User: How does a small helical protein grip a surface made mostly of greasy helices, with only scattered polar and charged groups? The target is a VanZ-like domain-containing protein from unclassified Candidatus Omnitrophota, and the design is an 89-residue minibinder.

Target: MNMPKFIRFWFPVGIYSGIIFYASSLQGVDIPVHVGNADKLVHLIEYIPFGFLVARAFSSTDNLFCKKNFMILSIICSFLYGVSDEYHQLFVIGRDASVLDILADTFGGFFGVLVFSLIKRGL

Starting binder: YEEEKKKLEKELEKLKKKLIKKIIKTLFFALGNKGKNNGKTRYIIILKLSKGIFAFLIADEILDRLKKNKKGLKRAKFFIKILQKLVEI

Here is the predicted structure of the unmutated complex.
């Protein structure tokens, strides 16, 4: 290996995951904003780089299964992280988790995966 | 071909440096406003950061593949056009 390659591709995933978690923690109680489509759009856009990074990491791995299936695995990772992020939000401000936020996160991740795939296939 | 390839590589390197500066500025601004955050400020920070990071990742991937691929200059120009449009938003 493998350690430099693992760190090169997965360390940015960890960093961006931390950025998402930090942003989620900043949703304050002082402004209980009624949910408009803007909130869902922010969730979607926030997860685009996450999907891109995970797809890049899986496609660069030495494991043939992960390499072959990088798209679906990356979408699954985006979904699972979105679920965990919404679970974390249950402990913030006493708000209920939103399935629509998870869907927005997953779709954002999917878009990021798609963009990476297009660049990989085109170049 | 090689001359045009080097020109595109320089463009991408310059764009990456510009985007890194924007990302760092946004992070520093976010940290400086931690105690004064409101919903609108947080959304603006998240959107700027996400856009900057996404654009940087695209530029980095195009550059890496351009350096490895001797054919694909036309496709690289296409992706770079789209990337520049994204950065302008």
């Amino acid at each position: 290996m493998n350690m430099p390659k693992f760190i090169r591709f997965w360390f940015p995933v960890g960093i961006y995951s931390g950025i998402i978690f930090y942003a989620s923690s900043l949703q304050g109680v002082d402004i209980p904003v009624h949910v408009g489509n803007a909130d869902k759009l922010v969730h979607l856009i926030e997860y685009i780089p996450f999907g891109f990074l995970v797809a890049r990491a899986f496609s660069s791995t030495d494991n043939l299964f992960c390499k072959k299936n990088f798209m679906i695995l990356s979408i699954i990772c985006s979904f699972l992280y979105g679920v965990s992020d919404e679970y974390h939000q249950l402990f913030v401000i006493g708000r209920d988790a939103s399935v629509l936020d998870i869907l927005a996160d997953t779709f954002g991740g999917f878009f990021g995966v798609l963009v990476f795939s297009l660049i990989k296939r085109g170049l | 071909y090689e001359e045009e390839k080097k020109k595109l590589e320089k463009e991408l390197e310059k764009l990456k440096k510009k985007l890194i500066k924007k990302i760092i500025k946004t992070l520093f601004f976010a940290l400086g406003n931690k105690g004064k955050n409101n919903g609108k400020t947080r959304y603006i920070i998240i959107l700027k950061l996400s856009k900057g990071i996404f654009a940087f990742l695209i530029a980095d991937e195009i550059l890496d593949r351009l350096k490895k691929n001797k054919k694909g200059l036309k496709r690289a120009k296409f992706f770079i056009k789209i990337l520049q449009k994204l950065v302008e938003i």

Advisor: It has to fit nonpolar side chains against that surface while finding partners for any polar groups it buries. Here the binder's second helix makes most of the contact. All structures and binding outcomes are computed, and none is measured.

User: Each trial changes the best binder so far, the parent sequence. Do Phe54 to Tyr and Leu57 to Met improve its affinity?

Advisor: No, predicted affinity is far poorer. Phe54 lies among the target's Ile48, Phe52, Phe111 and Val115, and tyrosine loses the latter pair. Methionine trades the target's Pro49 for Pro12. A hydroxyl may be unwelcome in this oily patch, but either change could be responsible.

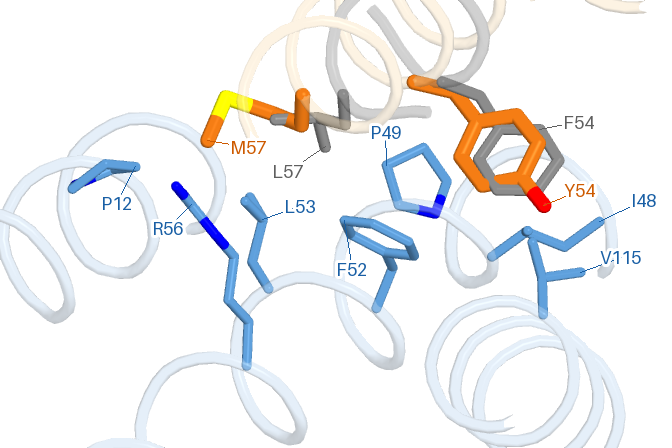
Phe54 to Tyr and Leu57 to Met near the target's Phe52, with old side chains gray, new ones orange and target residues blue. In every panel, a dashed line is a polar contact in that particular model; the text counts only contacts that most of the models share.

User: Claim: with Leu57 to Ser and Glu61 to Met, the binder holds about as well as the parent sequence.

Advisor: False; it is predicted to bind worse. Serine gives up leucine's contacts with the target's Pro49, Phe52 and Leu53, touching Arg56 instead. Met61 keeps the target's Phe52 and Phe116, but the pose shifts. A small polar residue probably leaves the greasy site at binder position 57 underfilled.

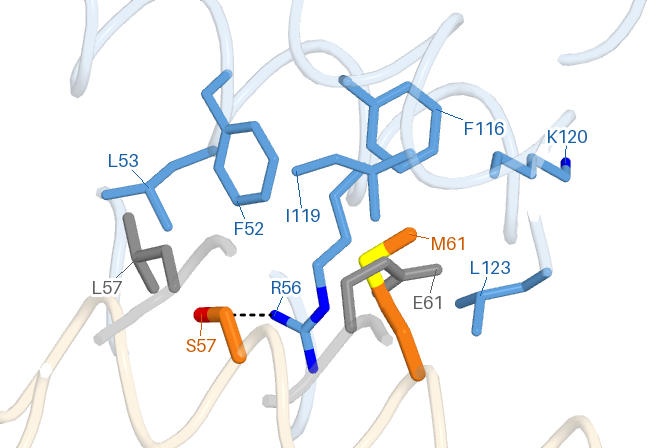
Leu57 to Ser and Glu61 to Met near the target's Phe52, Arg56 and Phe116.

User: True or false: Leu47 to Phe and Ile53 to Val would cost some binding.

Advisor: False; predicted binding is retained. Phe47 keeps the target's Ile45 while losing Val42, and Val53 meets the target's Tyr16 and Pro49 as isoleucine does. Both remain hydrophobic, which may be enough.

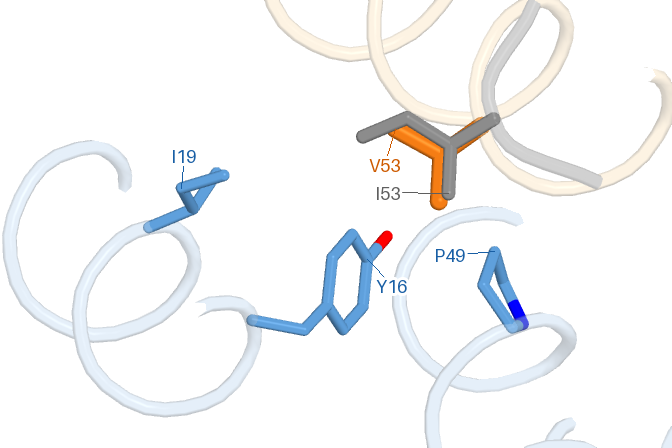
Ile53 to Val beside the target's Tyr16 and Pro49.

User: Do Leu31 to Tyr and Arg42 to Glu give better affinity?

Advisor: No, computed affinity is about equal. Binder position 31 loses a faint contact with the target's Tyr22. Glutamate cannot donate arginine's hydrogen bond to the backbone of the target's Leu26, so that bond seems dispensable.

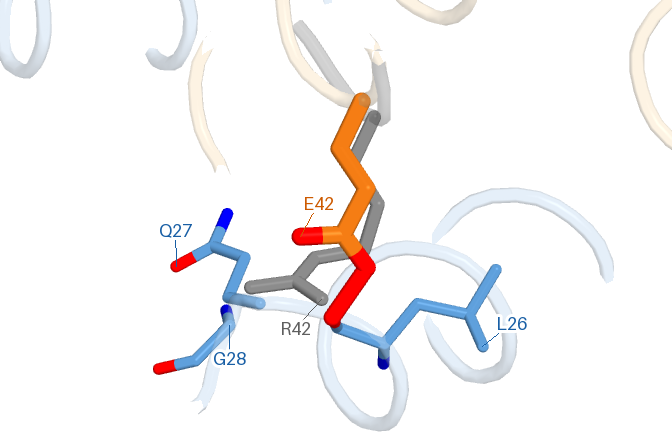
Arg42 to Glu near the target's Leu26 and Gln27.

User: Claim: Lys34 to Trp with Ser50 to Arg leaves binding about the same.

Advisor: False; modelled binding is far worse. Trp34 settles against the target's Tyr22, and Arg50 replaces serine's hydrogen bond to the target's Tyr16 with a salt bridge to Glu46. However, the binder's Tyr43 and Ile46 lose contacts. Arginine may be too bulky for the middle of the interface, though its effect is not isolated.

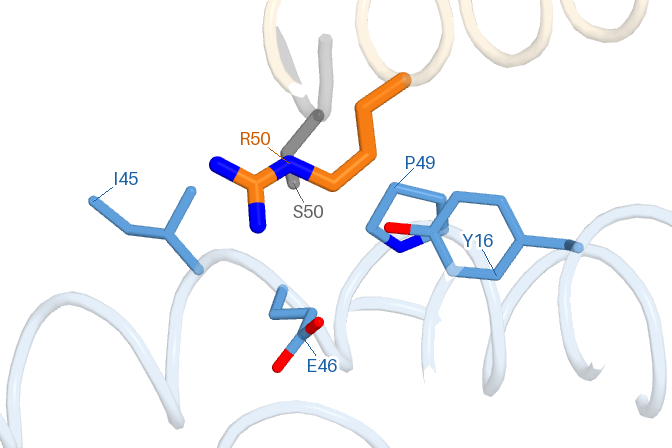
Ser50 to Arg near the target's Tyr16 and Glu46.

User: True or false: Ala30 to Thr, Tyr43 to Thr and Arg65 to Gln would weaken binding.

Advisor: True, the prediction is weaker. Thr30, like alanine, only grazes the target's Tyr22. Thr43 loses tyrosine's hydrogen bond to the target's Asp39, and Gln65 no longer reaches the target's Ile119. The shorter side chains at 43 and 65 may cover too little surface.

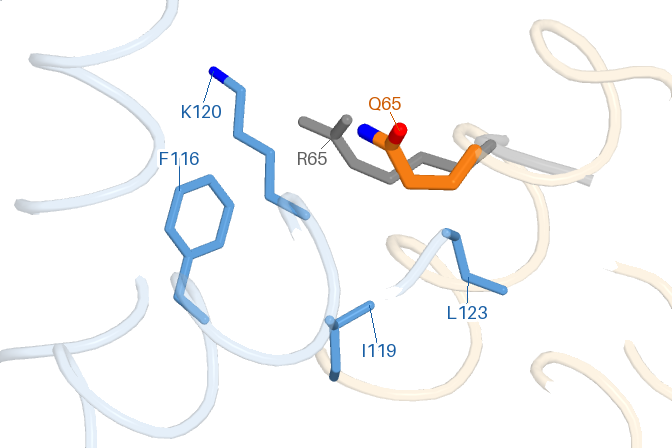
Arg65 to Gln near the target's Ile119, Lys120 and Leu123.

User: Do Ala76 to Glu and Phe79 to Tyr, in the third helix, raise affinity?

Advisor: No, expected affinity is poorer. Phe79 rests on the target's Leu118, Ile119, Gly122 and Leu123, whereas neither new residue keeps steady contact. Added polarity plausibly suits this nonpolar end of the target badly.

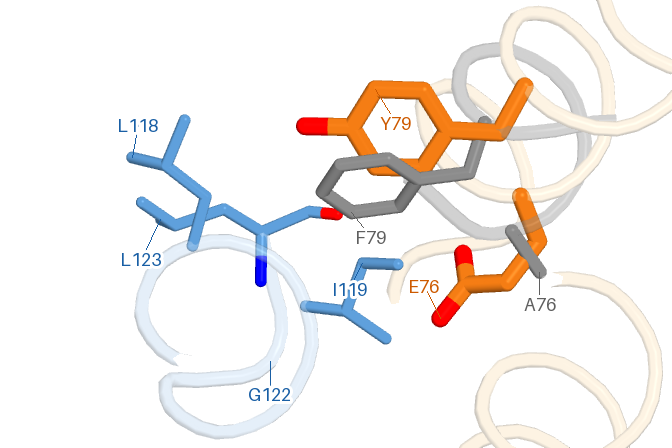
Ala76 to Glu and Phe79 to Tyr near the target's Leu118, Ile119 and Leu123.

User: Claim: the variant with Leu57 to Pro and Ala76 to Val matches the parent sequence.

Advisor: False; its predicted binding is worse. Pro57 still touches the target's Phe52 and Leu53 but loses Pro49, and Val76 makes no steady contact. Proline lacks the backbone hydrogen a helix needs, so distortion may explain why the binder's Leu47, Ser50 and Phe54 also lose contacts.

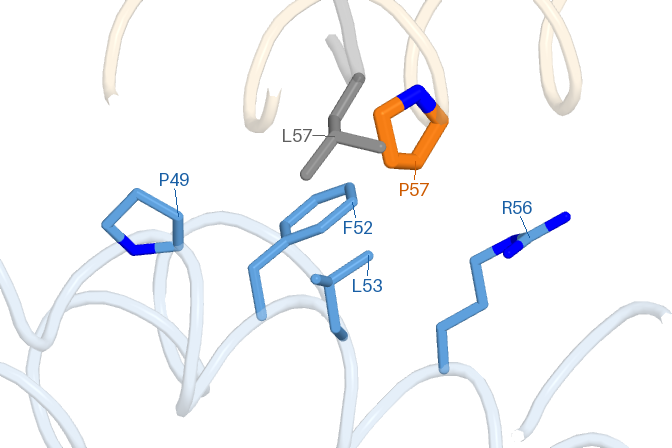
Leu57 to Pro near the target's Pro49, Phe52 and Leu53.

User: True or false: Ser50 to Ala and Phe54 to Leu would sacrifice some binding.

Advisor: False; binding holds in the prediction. Ala50 drops the hydrogen bond to the target's Tyr16 and nestles against Ile45 and Pro49, so smallness may matter more than that bond. Leu54 loses the target's Phe111 and Val115 just as tyrosine does, which suggests that loss alone does not explain the earlier drop.

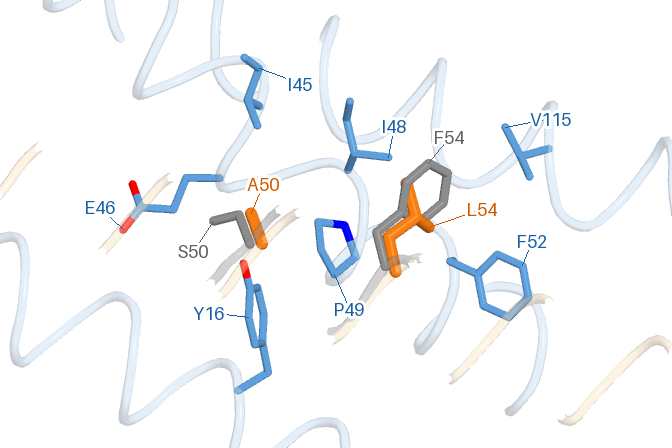
Ser50 to Ala and Phe54 to Leu near the target's Ile45, Pro49 and Phe52.

User: Is affinity better with Arg42 to Pro, Tyr43 to Glu and Leu49 to Tyr?

Advisor: No, it is predicted to be about equal. Pro42 leaves the target's Leu26, and Glu43 exchanges the hydrogen bond to the target's Asp39 for a nearby like charge. Glu43 also gains the target's Ile31, and Tyr49 leans on the target's Ile19, which may compensate.

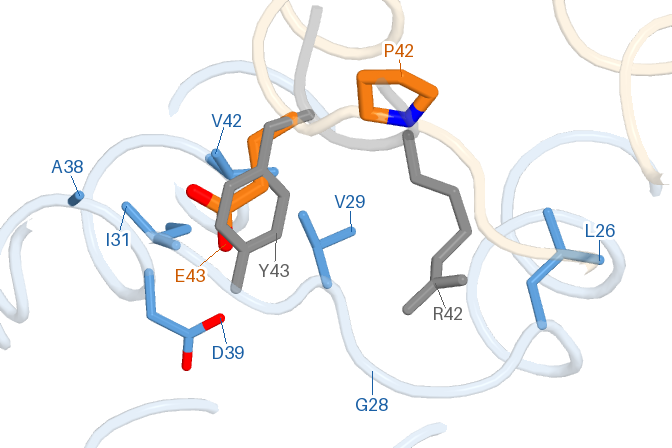
Arg42 to Pro and Tyr43 to Glu near the target's Leu26, Asp39 and Val42.

User: Claim: Lys5 to Arg with Ala30 to Leu makes little difference to binding.

Advisor: False; predicted binding is better, and this becomes the parent sequence. Binder position 5 has no steady contact either way. Leu30, on the first helix, lies against the target's Tyr22, which alanine only brushes. Covering that ring is the likelier cause, though the changes come together.

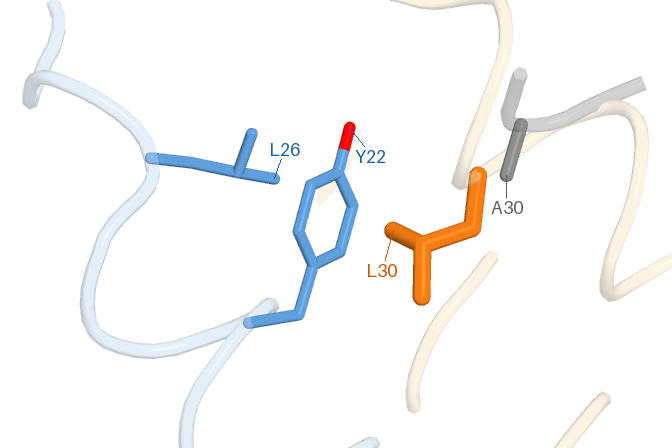
Ala30 to Leu beside the target's Tyr22 and Leu26.

User: True or false: Ile20 to Thr and Asn38 to Ser would cost this new parent sequence some binding.

Advisor: False; computed binding is retained. Neither position, in the first helix and the following loop, steadily touches the target before or after.

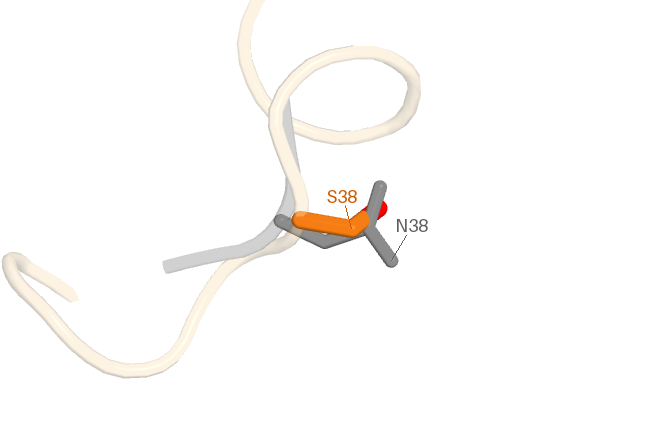
Asn38 to Ser, with no target residue close enough to be drawn.

User: Do Lys34 to Ala, Lys48 to Ala and Arg75 to Leu improve affinity?

Advisor: No, modelled affinity is poorer. Lys34 now rests on the target's Tyr22, which alanine scarcely reaches, while binder position 48 stays out of contact. Leu75 cannot make arginine's hydrogen bond to the backbone of the target's Gly122, and the binder's Phe79 loses the target's Leu123. That end of the interface may loosen.

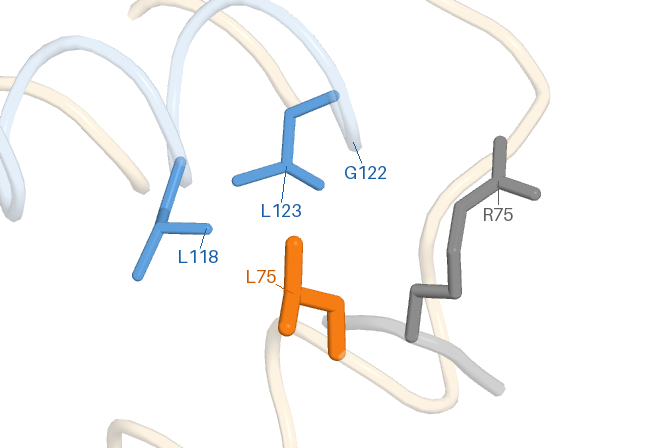
Arg75 to Leu near the target's Gly122 and Leu123.

User: Claim: Tyr43 to Asn with Arg75 to Leu binds about as well as the parent sequence.

Advisor: False; the prediction is worse. Asn43 keeps the hydrogen bond to the target's Asp39 but loses Ile31. Leu75 again forfeits the bond to the target's Gly122. That shared loss points toward Arg75 mattering, although it is never changed alone.

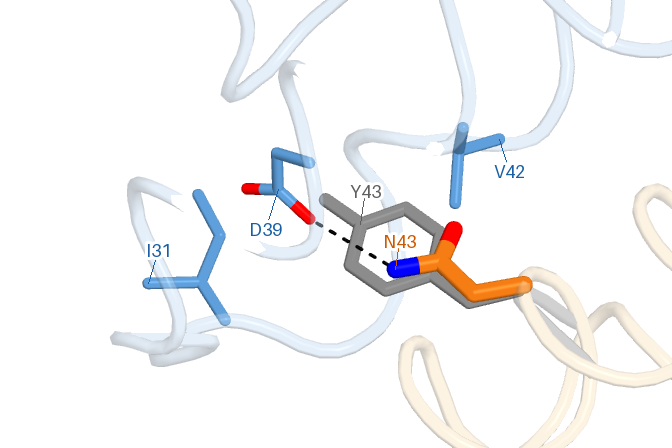
Tyr43 to Asn near the target's Ile31, Asp39 and Val42.

User: True or false: Ile46 to Thr and Gly72 to Asn would reduce binding.

Advisor: False; expected binding is about the same. Threonine, branched like isoleucine, keeps the target's Val42 and Glu46 and loses Ala23, apparently at little cost. Asn72, in a loop, only skims the target's Gly122 and Leu123.

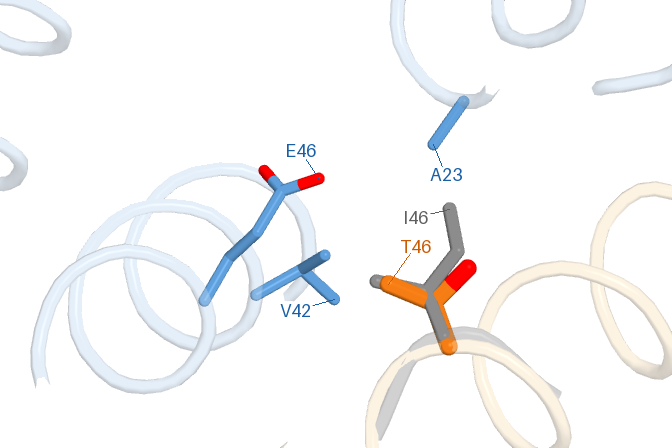
Ile46 to Thr near the target's Ala23, Val42 and Glu46.

User: Do Tyr1 to Ser, Phe78 to Lys and Lys85 to Glu give better affinity?

Advisor: Yes, predicted affinity is far better, and the changes are kept. None of these positions steadily touches the target before or after, so contacts do not explain the gain. Replacing aromatics with polar residues might favor the binder's own fold, but that is conjecture.

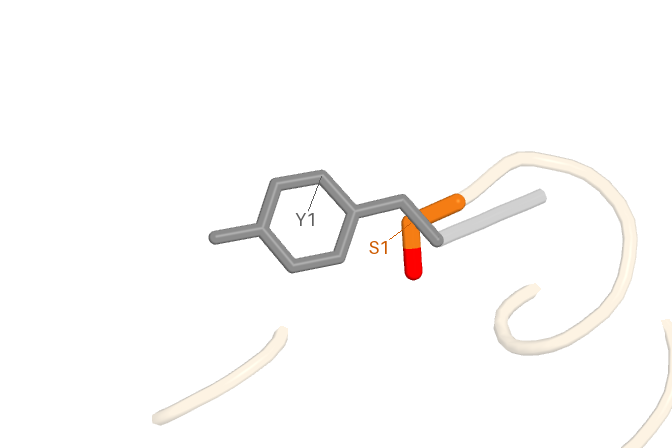
Tyr1 to Ser, with no target residue close enough to be drawn.

User: Which design is best overall?

Advisor: That variant, with a confidently modelled interface and far better predicted binding than the start. It carries Tyr1 to Ser, Lys5 to Arg, Ala30 to Leu, Phe78 to Lys and Lys85 to Glu.

Final binder: SEEERKKLEKELEKLKKKLIKKIIKTLFFLLGNKGKNNGKTRYIIILKLSKGIFAFLIADEILDRLKKNKKGLKRAKKFIKILQELVEI

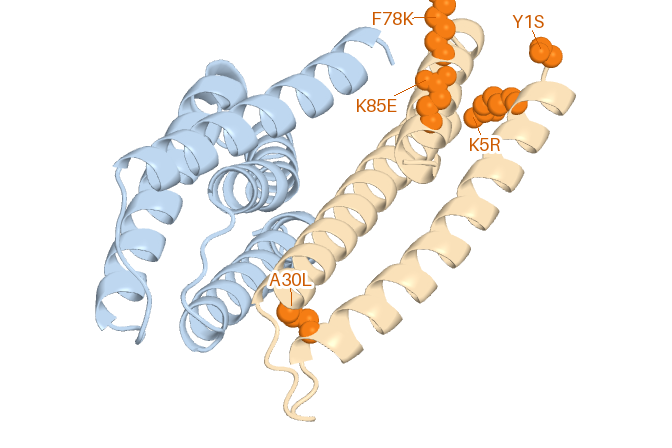
The final complex, with the target pale blue, the binder pale orange and side chains that differ from the start as orange spheres.

User: What does this target want from a binder?

Advisor: The predictions favor a nonpolar stripe along the binder's second helix: hydrophobic residues at 47 and 53, a small one at 50, phenylalanine or leucine at 54, and leucine at 57 against the target's Pro49, Phe52 and Leu53. On the flanks, they favor Leu30 on the target's Tyr22, Phe79 on its nonpolar end and Arg75 bonded to its Gly122 backbone. Binder positions 42 and 46 look more forgiving, and residues outside the interface can matter too.

Since every trial combines changes, the cautions are inferences: avoid bulk at binder position 50, tyrosine at 54 or 79, serine, proline or methionine at 57, and leucine at 75.